# Editing a minibinder for an Arabidopsis RNA helicase

A phenylalanine, the only aromatic residue at the site, sits among leucines, lysines and an arginine on a largely helical surface. The target is the helicase ATP-binding domain of DEAD-box ATP-dependent RNA helicase 45 from Arabidopsis thaliana.

Target sequence: LPIIMSGRDCIGVAKTGSGKTLGFVLPMLRHIKDQPPVEAGDGPIGLVMAPTRELVQQIYSDIRKFSKALGIICVPVYGGSGVAQQISELKRGTEIVVCTPGRMIDILCTSSGKITNLRRVTYLVMDEADRMFDMGFEPQITRIVQNIRPDRQTVLFSATFPRQVETLARKVLNKPVEI

Starting binder, 75 residues: SEIARRAEAVRRRLERAEGGPRSADELYAFLSNLADELQRQTSGPGALEFFSRVLDLFVDFARRVLARLAREAAQ

The predicted pose of the binder on its target:
């Protein structure tokens, strides 16, 4: 947590469901609190990518426990039913998006940025990166990250670091500190 | 002011609890429960400012607890 508060890109070797959610959520909320408010046409400030709908929902629930009192809006974006609801919530503006990569790409591409965009993302989290690669999300992850400004804080969590995950980490992280 | 007094009371409560959590999961549960409690007790003008201060206190508390847990694990 102290290292994430420094603003440095971070790489974490962590098991699922540990205290790592707390470790990135509190700094993320503090980061957003210090930013100008989200306005019409803005995209989220915080983006969290995770491999499954279930993990997205869990992360969303954890964020909401702290964000509600702060007036910070979080929208979960995942595959399956509910795309119209997700689009509606995104259009109203949100500070945080928690997503699976595939649905996020679908929404970004379908609307050419009219639903939401990644221009204000300055805090990026990739949770369970090895699982996202195992599930075939590398092309979507790469495309999402390529559309985010390089002057951002990126936090990557993975239980393992096979070559694909190592390559992604080298590409998306700037002089990262291991936590 | 009332916001400052309430925030100081939260800070002291966190200080007393710093030795209690034995894992990151316990830390998370403790903070989640405290956030719920404070939300039930707080409404109206100044709530946003109060919870902004609470966020800072929670970050500082979590940092200290995690540092302790890391030291204990290294022994």
């Amino acid at each position: 947590l102290p290292i994430i508060m420094s603003g440095r890109d971070c790489i974490g070797v962590a098991k699922t469901g540990s205290g790592k959610t707390l470790g990135f959520v509190l700094p993320m909320l503090r980061h957003i609190k210090d930013q100008p408010p989200v306005e019409a046409g803005d995209g989220p400030i915080g983006l969290v990518m995770a491999p499954t709908r279930e993990l997205v929902q869990q992360i969303y629930s954890d964020i909401r426990k702290f964000s509600k009192a702060l007036g910070i809006i979080c929208v979960p974006v995942y595959g399956g039913s509910g795309v119209a609801q997700q689009i509606s919530e995104l259009k109203r503006g949100t500070e945080i998006v928690v997503c699976t990569p595939g649905r996020m790409i679908d929404i970004l591409c379908t609307s050419s940025g009219k639903i939401t965009n990644l221009r204000r993302v300055t805090y990026l989290v990739m949770d369970e990166a090895d699982r996202m690669f195992d599930m075939g999300f590398e092309p979507q992850i790469t495309r999402i990250v390529q559309n985010i400004r390089p002057d951002r804080q990126t936090v990557l969590f993975s239980a393992t670091f096979p070559r694909q995950v190592e390559t992604l980490a080298r590409k998306v992280l700037n002089k990262p500190v291991e936590i | 002011s009332e916001i400052a007094r309430r925030a100081e009371a939260v800070r002291r409560r966190l200080e007393r609890a710093e030795g209690g959590p034995r894992s990151a999961d316990e830390l998370y549960a403790f903070l989640s429960n405290l956030a719920d409690e404070l939300q039930r007790q707080t409404s109206g003008p100044g709530a946003l400012e109060f919870f902004s201060r609470v966020l800072d206190l929670f970050v500082d508390f979590a940092r200290r607890v995690l540092a302790r847990l890391a030291r204990e694990a290294a022994q």

All structures and effects on binding described here are computed by a model, not measured in a laboratory. Each design makes one edit to the current lead, the best binder so far in the prediction.

## 1. Ala35Phe

Ala35, on binder helix 2, only grazes target Lys65. What does phenylalanine do here?

Prediction: The design comes out ahead and becomes the current lead. Phe35 rests against target Lys65, Phe66 and Ala69, probably covering surface that alanine cannot reach. Binder Asp36 gains a salt bridge to Lys65, although binder Leu27 and Tyr28 lose contacts.

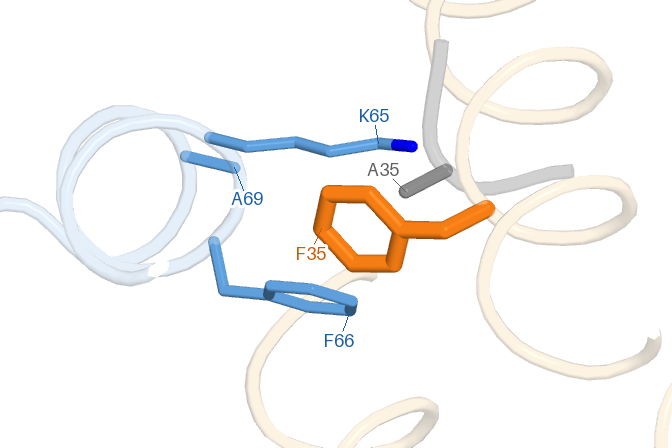
Ala35Phe, with the old side chain gray, the new one orange, and target Lys65, Phe66 and Ala69 blue. Only one of the repeated predictions is pictured each time, with dashes for its possible hydrogen bonds; the text goes by what most predictions agree on, which may be fewer bonds.

## 2. Leu55Glu

Leu55, on binder helix 3, nestles among target Leu26, Leu29, Arg30, Lys33 and Leu70. How does glutamate fare?

Prediction: Predicted affinity falls sharply, so Leu55 stays. The model cannot place this binder reliably. Burying a charge among leucines is the likely cost.

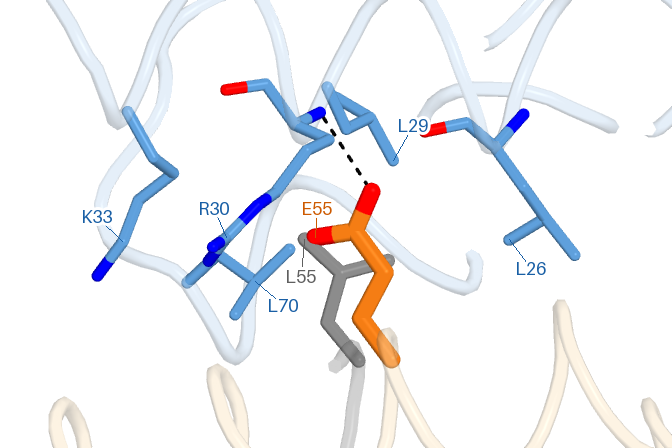
Leu55Glu with target Leu26, Leu29, Arg30, Lys33 and Leu70.

## 3. Val59Glu

Binder Val59, on helix 3, touches target Met5 and Leu26. What if it becomes glutamate?

Prediction: This is a far poorer predicted binder, and valine remains. Glu59 keeps both neighbors and forms a salt bridge with target Arg30, which apparently cannot repay moving a charge from water onto a nonpolar patch.

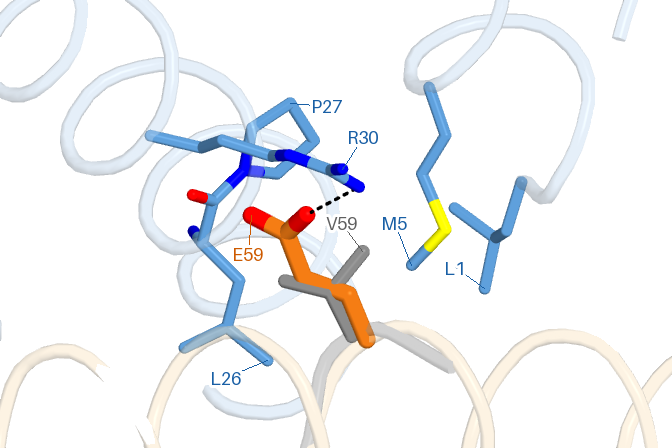
Val59Glu near target Met5, Leu26 and Arg30.

## 4. Asp60Asn

Asp60, on binder helix 3, brushes target Arg30. What follows from swapping it for neutral asparagine?

Prediction: Predicted affinity is essentially unchanged, and Asp60 is retained. Asparagine brushes Arg30 too, suggesting that the charge adds little in this lead.

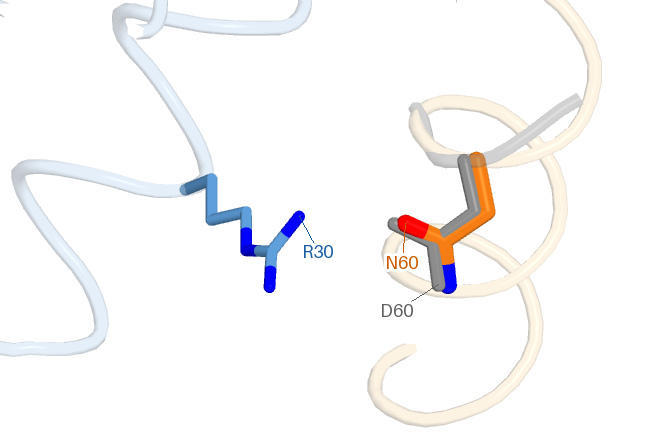
Asp60Asn beside target Arg30.

## 5. Gln39Leu

Binder Gln39, on helix 2, lightly touches target Lys65 and Ala69. How does leucine compare?

Prediction: Predicted affinity rises, and Leu39 joins Phe35 in the current lead. Leucine settles against Lys65, where its compact, branched shape may suit the hydrocarbon stretch of the lysine.

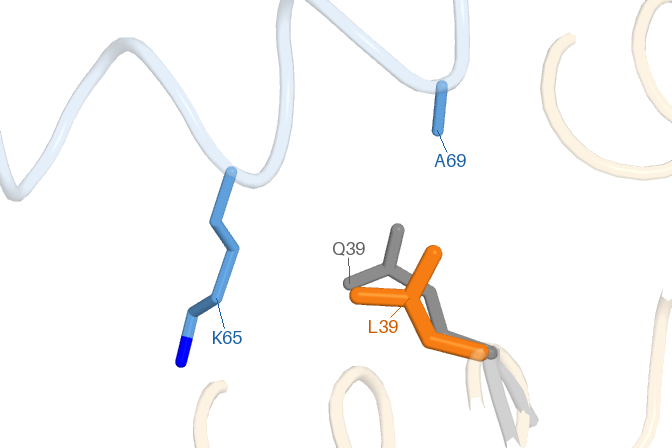
Gln39Leu with target Lys65 and Ala69.

## 6. Leu34Phe

Leu34, on binder helix 2, has no consistent contact with the target. What happens with an aromatic ring here?

Prediction: The design comes out about level and is not adopted. Phenylalanine finds no lasting partner either, which probably explains the tie.

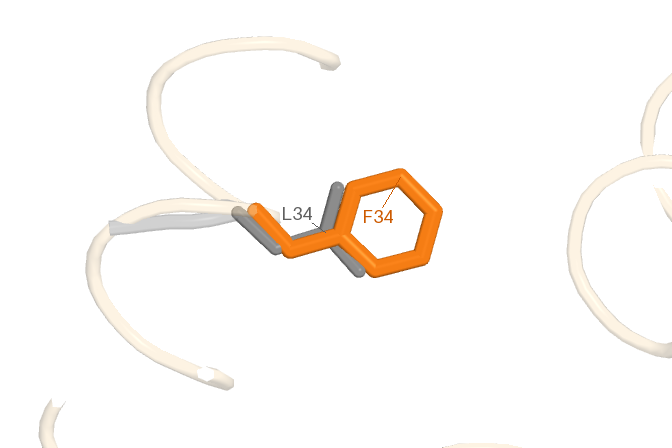
Leu34Phe, with no target residue near enough to draw.

## 7. Phe51Trp

Phe51, on binder helix 3, lies against target Ala69. What does the larger tryptophan do?

Prediction: By the model, the design is much less likely to bind, so Phe51 stays. Tryptophan still meets Ala69, but binder Asp36 and Leu39 no longer rest on target Lys65. The bulk may nudge helix 2 out of position.

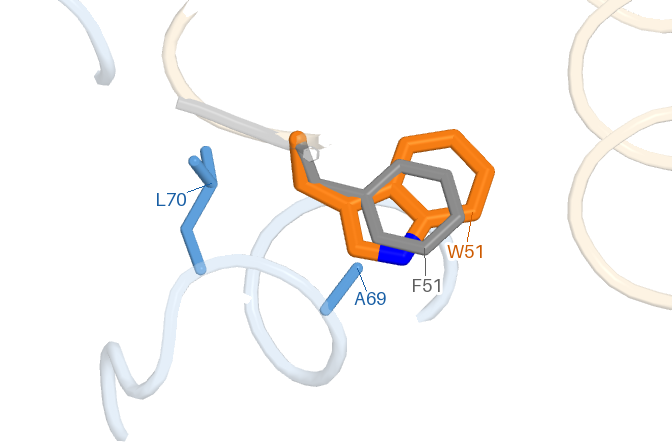
Phe51Trp near target Ala69 and Leu70.

## 8. Leu39Met

Binder Leu39 leans on target Lys65. How does unbranched methionine fare?

Prediction: Predicted affinity decreases, and leucine remains. Methionine touches target Ala69 instead, so the fit against Lys65 may matter more than nonpolar character alone.

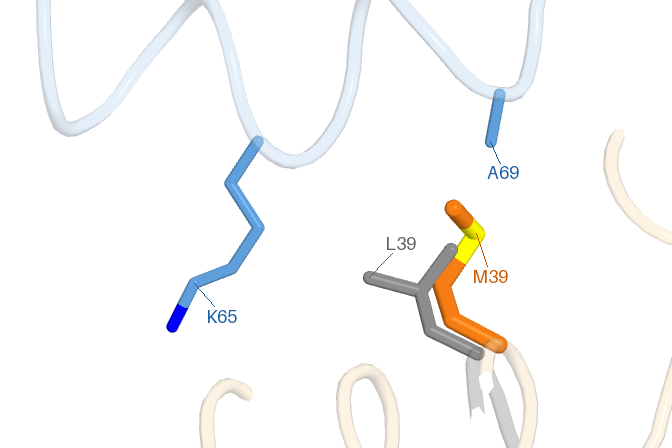
Leu39Met with target Lys65 and Ala69.

## 9. Ile3Val

Ile3, on binder helix 1, makes no sustained target contact. What comes of trimming it to valine?

Prediction: Predicted affinity holds about steady, and the current lead stands. Valine is likewise off the interface, where the missing carbon presumably matters little.

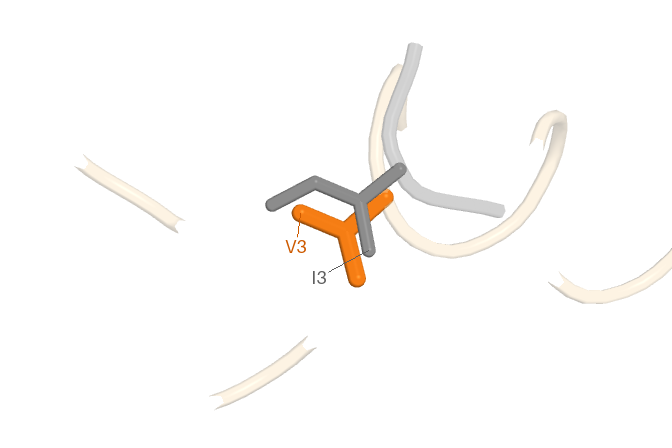
Ile3Val, with no target residue within drawing range.

## 10. Asp60Gln

In the current lead, binder Asp60 now forms a salt bridge with target Arg30. What if glutamine replaces it?

Prediction: The design comes out behind, so Asp60 stays. Gln60 only skims Arg30. Asparagine was tolerated in a lead without this bridge, so the cost may reflect the lost charge pair, glutamine's extra length, or both.

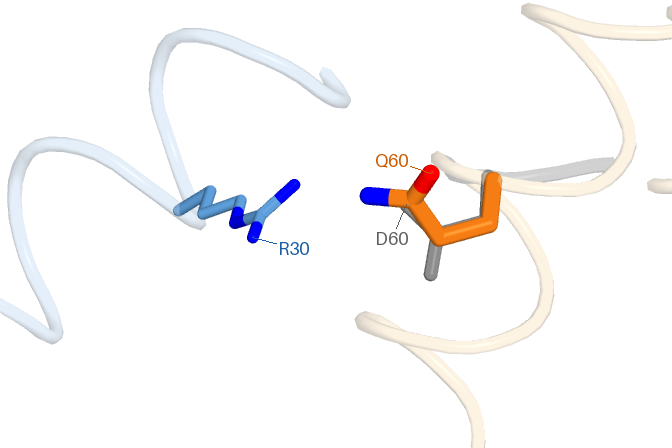
Asp60Gln beside target Arg30.

## 11. Leu39Trp

Binder Leu39 still sits against target Lys65. How does tryptophan compare?

Prediction: Predicted affinity falls steeply, and leucine is kept. The ring lies on target Lys68 and Ala69, while packing is lost between binder Asp36 and target Lys65, and between binder Leu55 and target Leu70. It seems too bulky to leave the surrounding interface intact.

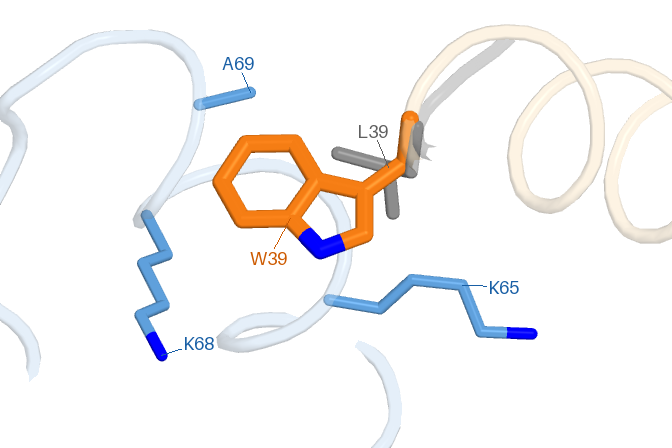
Leu39Trp with target Lys65, Lys68 and Ala69.

## 12. Phe35Ala

Binder Phe35 spans target Lys65, Phe66 and Ala69. With Leu39 present, what does returning to alanine do?

Prediction: The result is a much poorer predicted binder, so Phe35 remains. Alanine reaches only Phe66. Binder Val59 also loses target Leu26, and binder Asp60 its bridge to target Arg30, suggesting that the ring helps seat both helices.

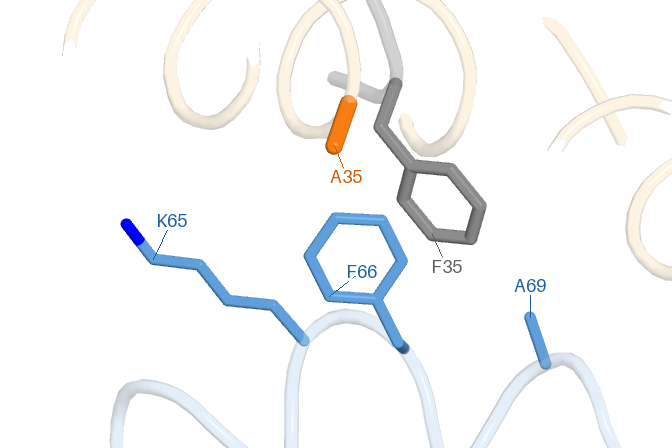
Phe35Ala near target Lys65, Phe66 and Ala69.

## 13. Phe58His

Phe58, on binder helix 3, meets target Phe66. What happens with histidine's smaller, polar ring?

Prediction: The model finds the design less likely to bind, and Phe58 stays. Histidine merely grazes target Leu26 and Phe66, and binder Phe35 and Leu39 slip off target Lys65. This oily patch probably prefers a nonpolar ring.

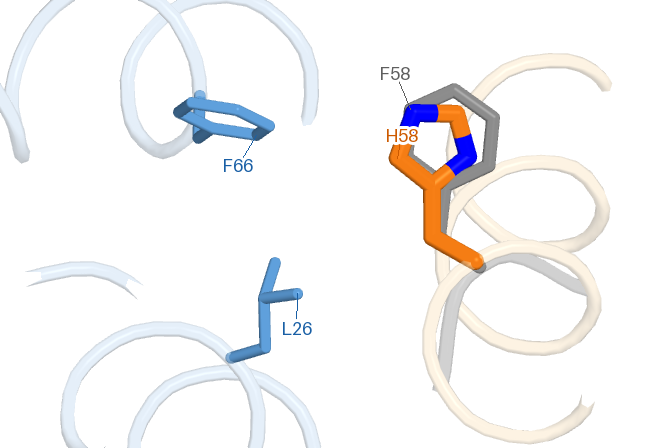
Phe58His with target Leu26 and Phe66.

## 14. Ala62Gln

Ala62, on binder helix 3, touches target Leu1. What does the longer, polar glutamine do?

Prediction: Predicted affinity increases, and Gln62 enters the current lead. It brushes target Leu22, Gly23, Leu26 and Pro27, while binder Phe58 gains contact with Leu26. The helix may sit more snugly, though such light contacts leave the cause uncertain.

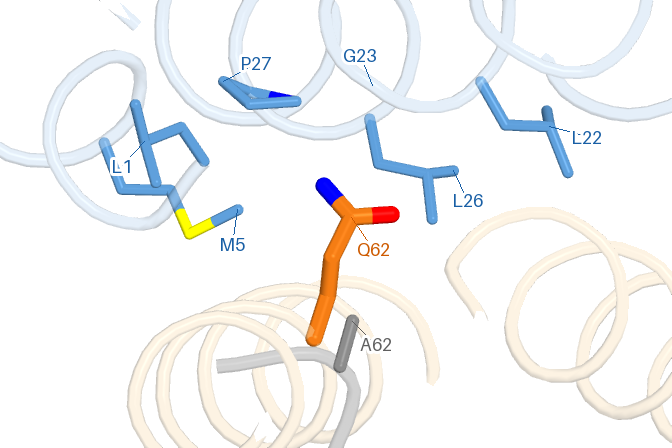
Ala62Gln near target Leu1, Leu22, Gly23, Leu26 and Pro27.

## 15. Tyr28Phe

Tyr28, on binder helix 2, covers target Gly19, Leu22 and Gly23. What follows from removing its hydroxyl?

Prediction: The design comes out far behind, and tyrosine is retained. Phe28 lies on target Leu1 instead, while binder Asp36 and Arg63 lose their packing against target Lys65 and Met5, respectively. The hydroxyl may help set the pose, but no hydrogen bond to the target is evident to explain this.

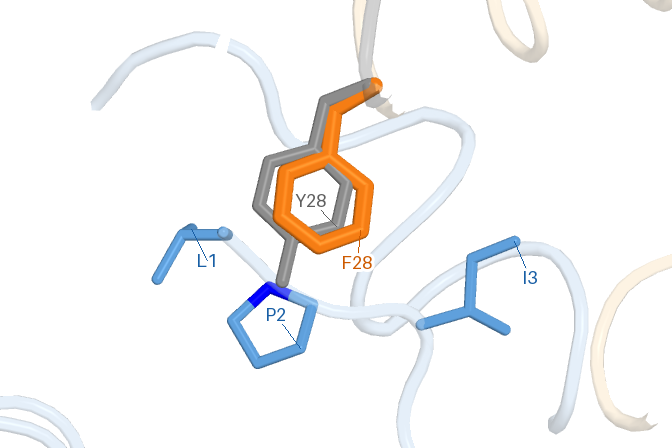
Tyr28Phe, with the old binder overlaid on the new pose, near target Leu1, Pro2 and Ile3.

## 16. Leu48Arg

Leu48, on binder helix 3, contacts target Leu70. How does arginine fare?

Prediction: The design is about as likely to bind, by the model, and Leu48 stays. Arginine touches target Leu70 and Gly71, its hydrocarbon stem perhaps standing in for leucine. Binder Leu55 loses Leu70, and binder Phe58 trades target Leu26 for Phe66.

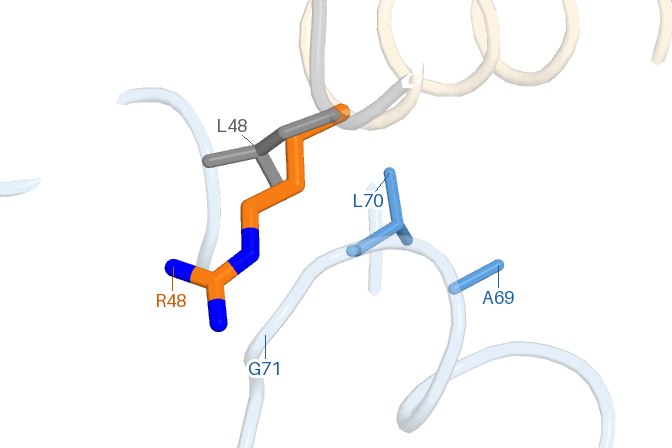
Leu48Arg with target Ala69, Leu70 and Gly71.

## What this target wants

The best is design 14, which carries Ala35Phe, Gln39Leu and Ala62Gln. It is a far better predicted binder than the start, with a confidently modelled interface.

Final sequence: SEIARRAEAVRRRLERAEGGPRSADELYAFLSNLFDELLRQTSGPGALEFFSRVLDLFVDFQRRVLARLAREAAQ

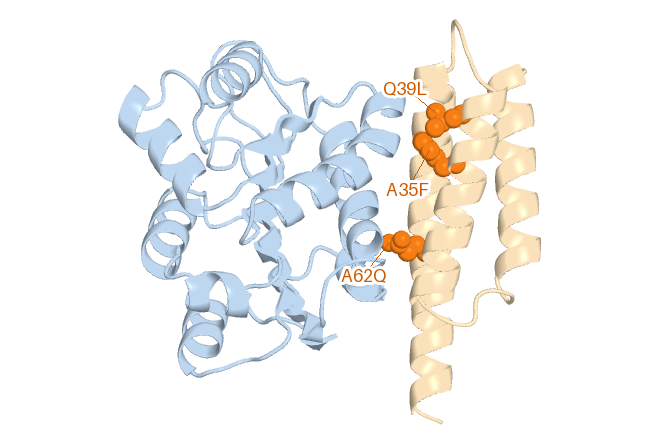
The final complex, with the target pale blue, the binder pale orange, and side chains that differ from the start as orange spheres.

The predictions favor a nonpolar core presented by two binder helices. Helix 2 supplies an aromatic ring at 35 over target Lys65, Phe66 and Ala69, and tyrosine at 28 over target Gly19, Leu22 and Gly23. Helix 3 supplies Phe51, Leu55, Phe58 and Val59 against the target's leucines, Met5 and Ala69. Binder Leu39 and Gln62 are also favored, although neither is a firm contact in the final model.

Around that core, binder Asp36, Asp56 and Asp60 pair with target Lys65, Lys33 and Arg30, respectively. Binder positions 3, 34 and 48 tolerate the edits tried.

The predictions disfavor glutamate at binder positions 55 and 59, even with basic target residues nearby, and tryptophan's bulk at 39 and 51. They also count against methionine at 39, histidine at 58, glutamine at 60, and removing either the ring at 35 or the hydroxyl at 28.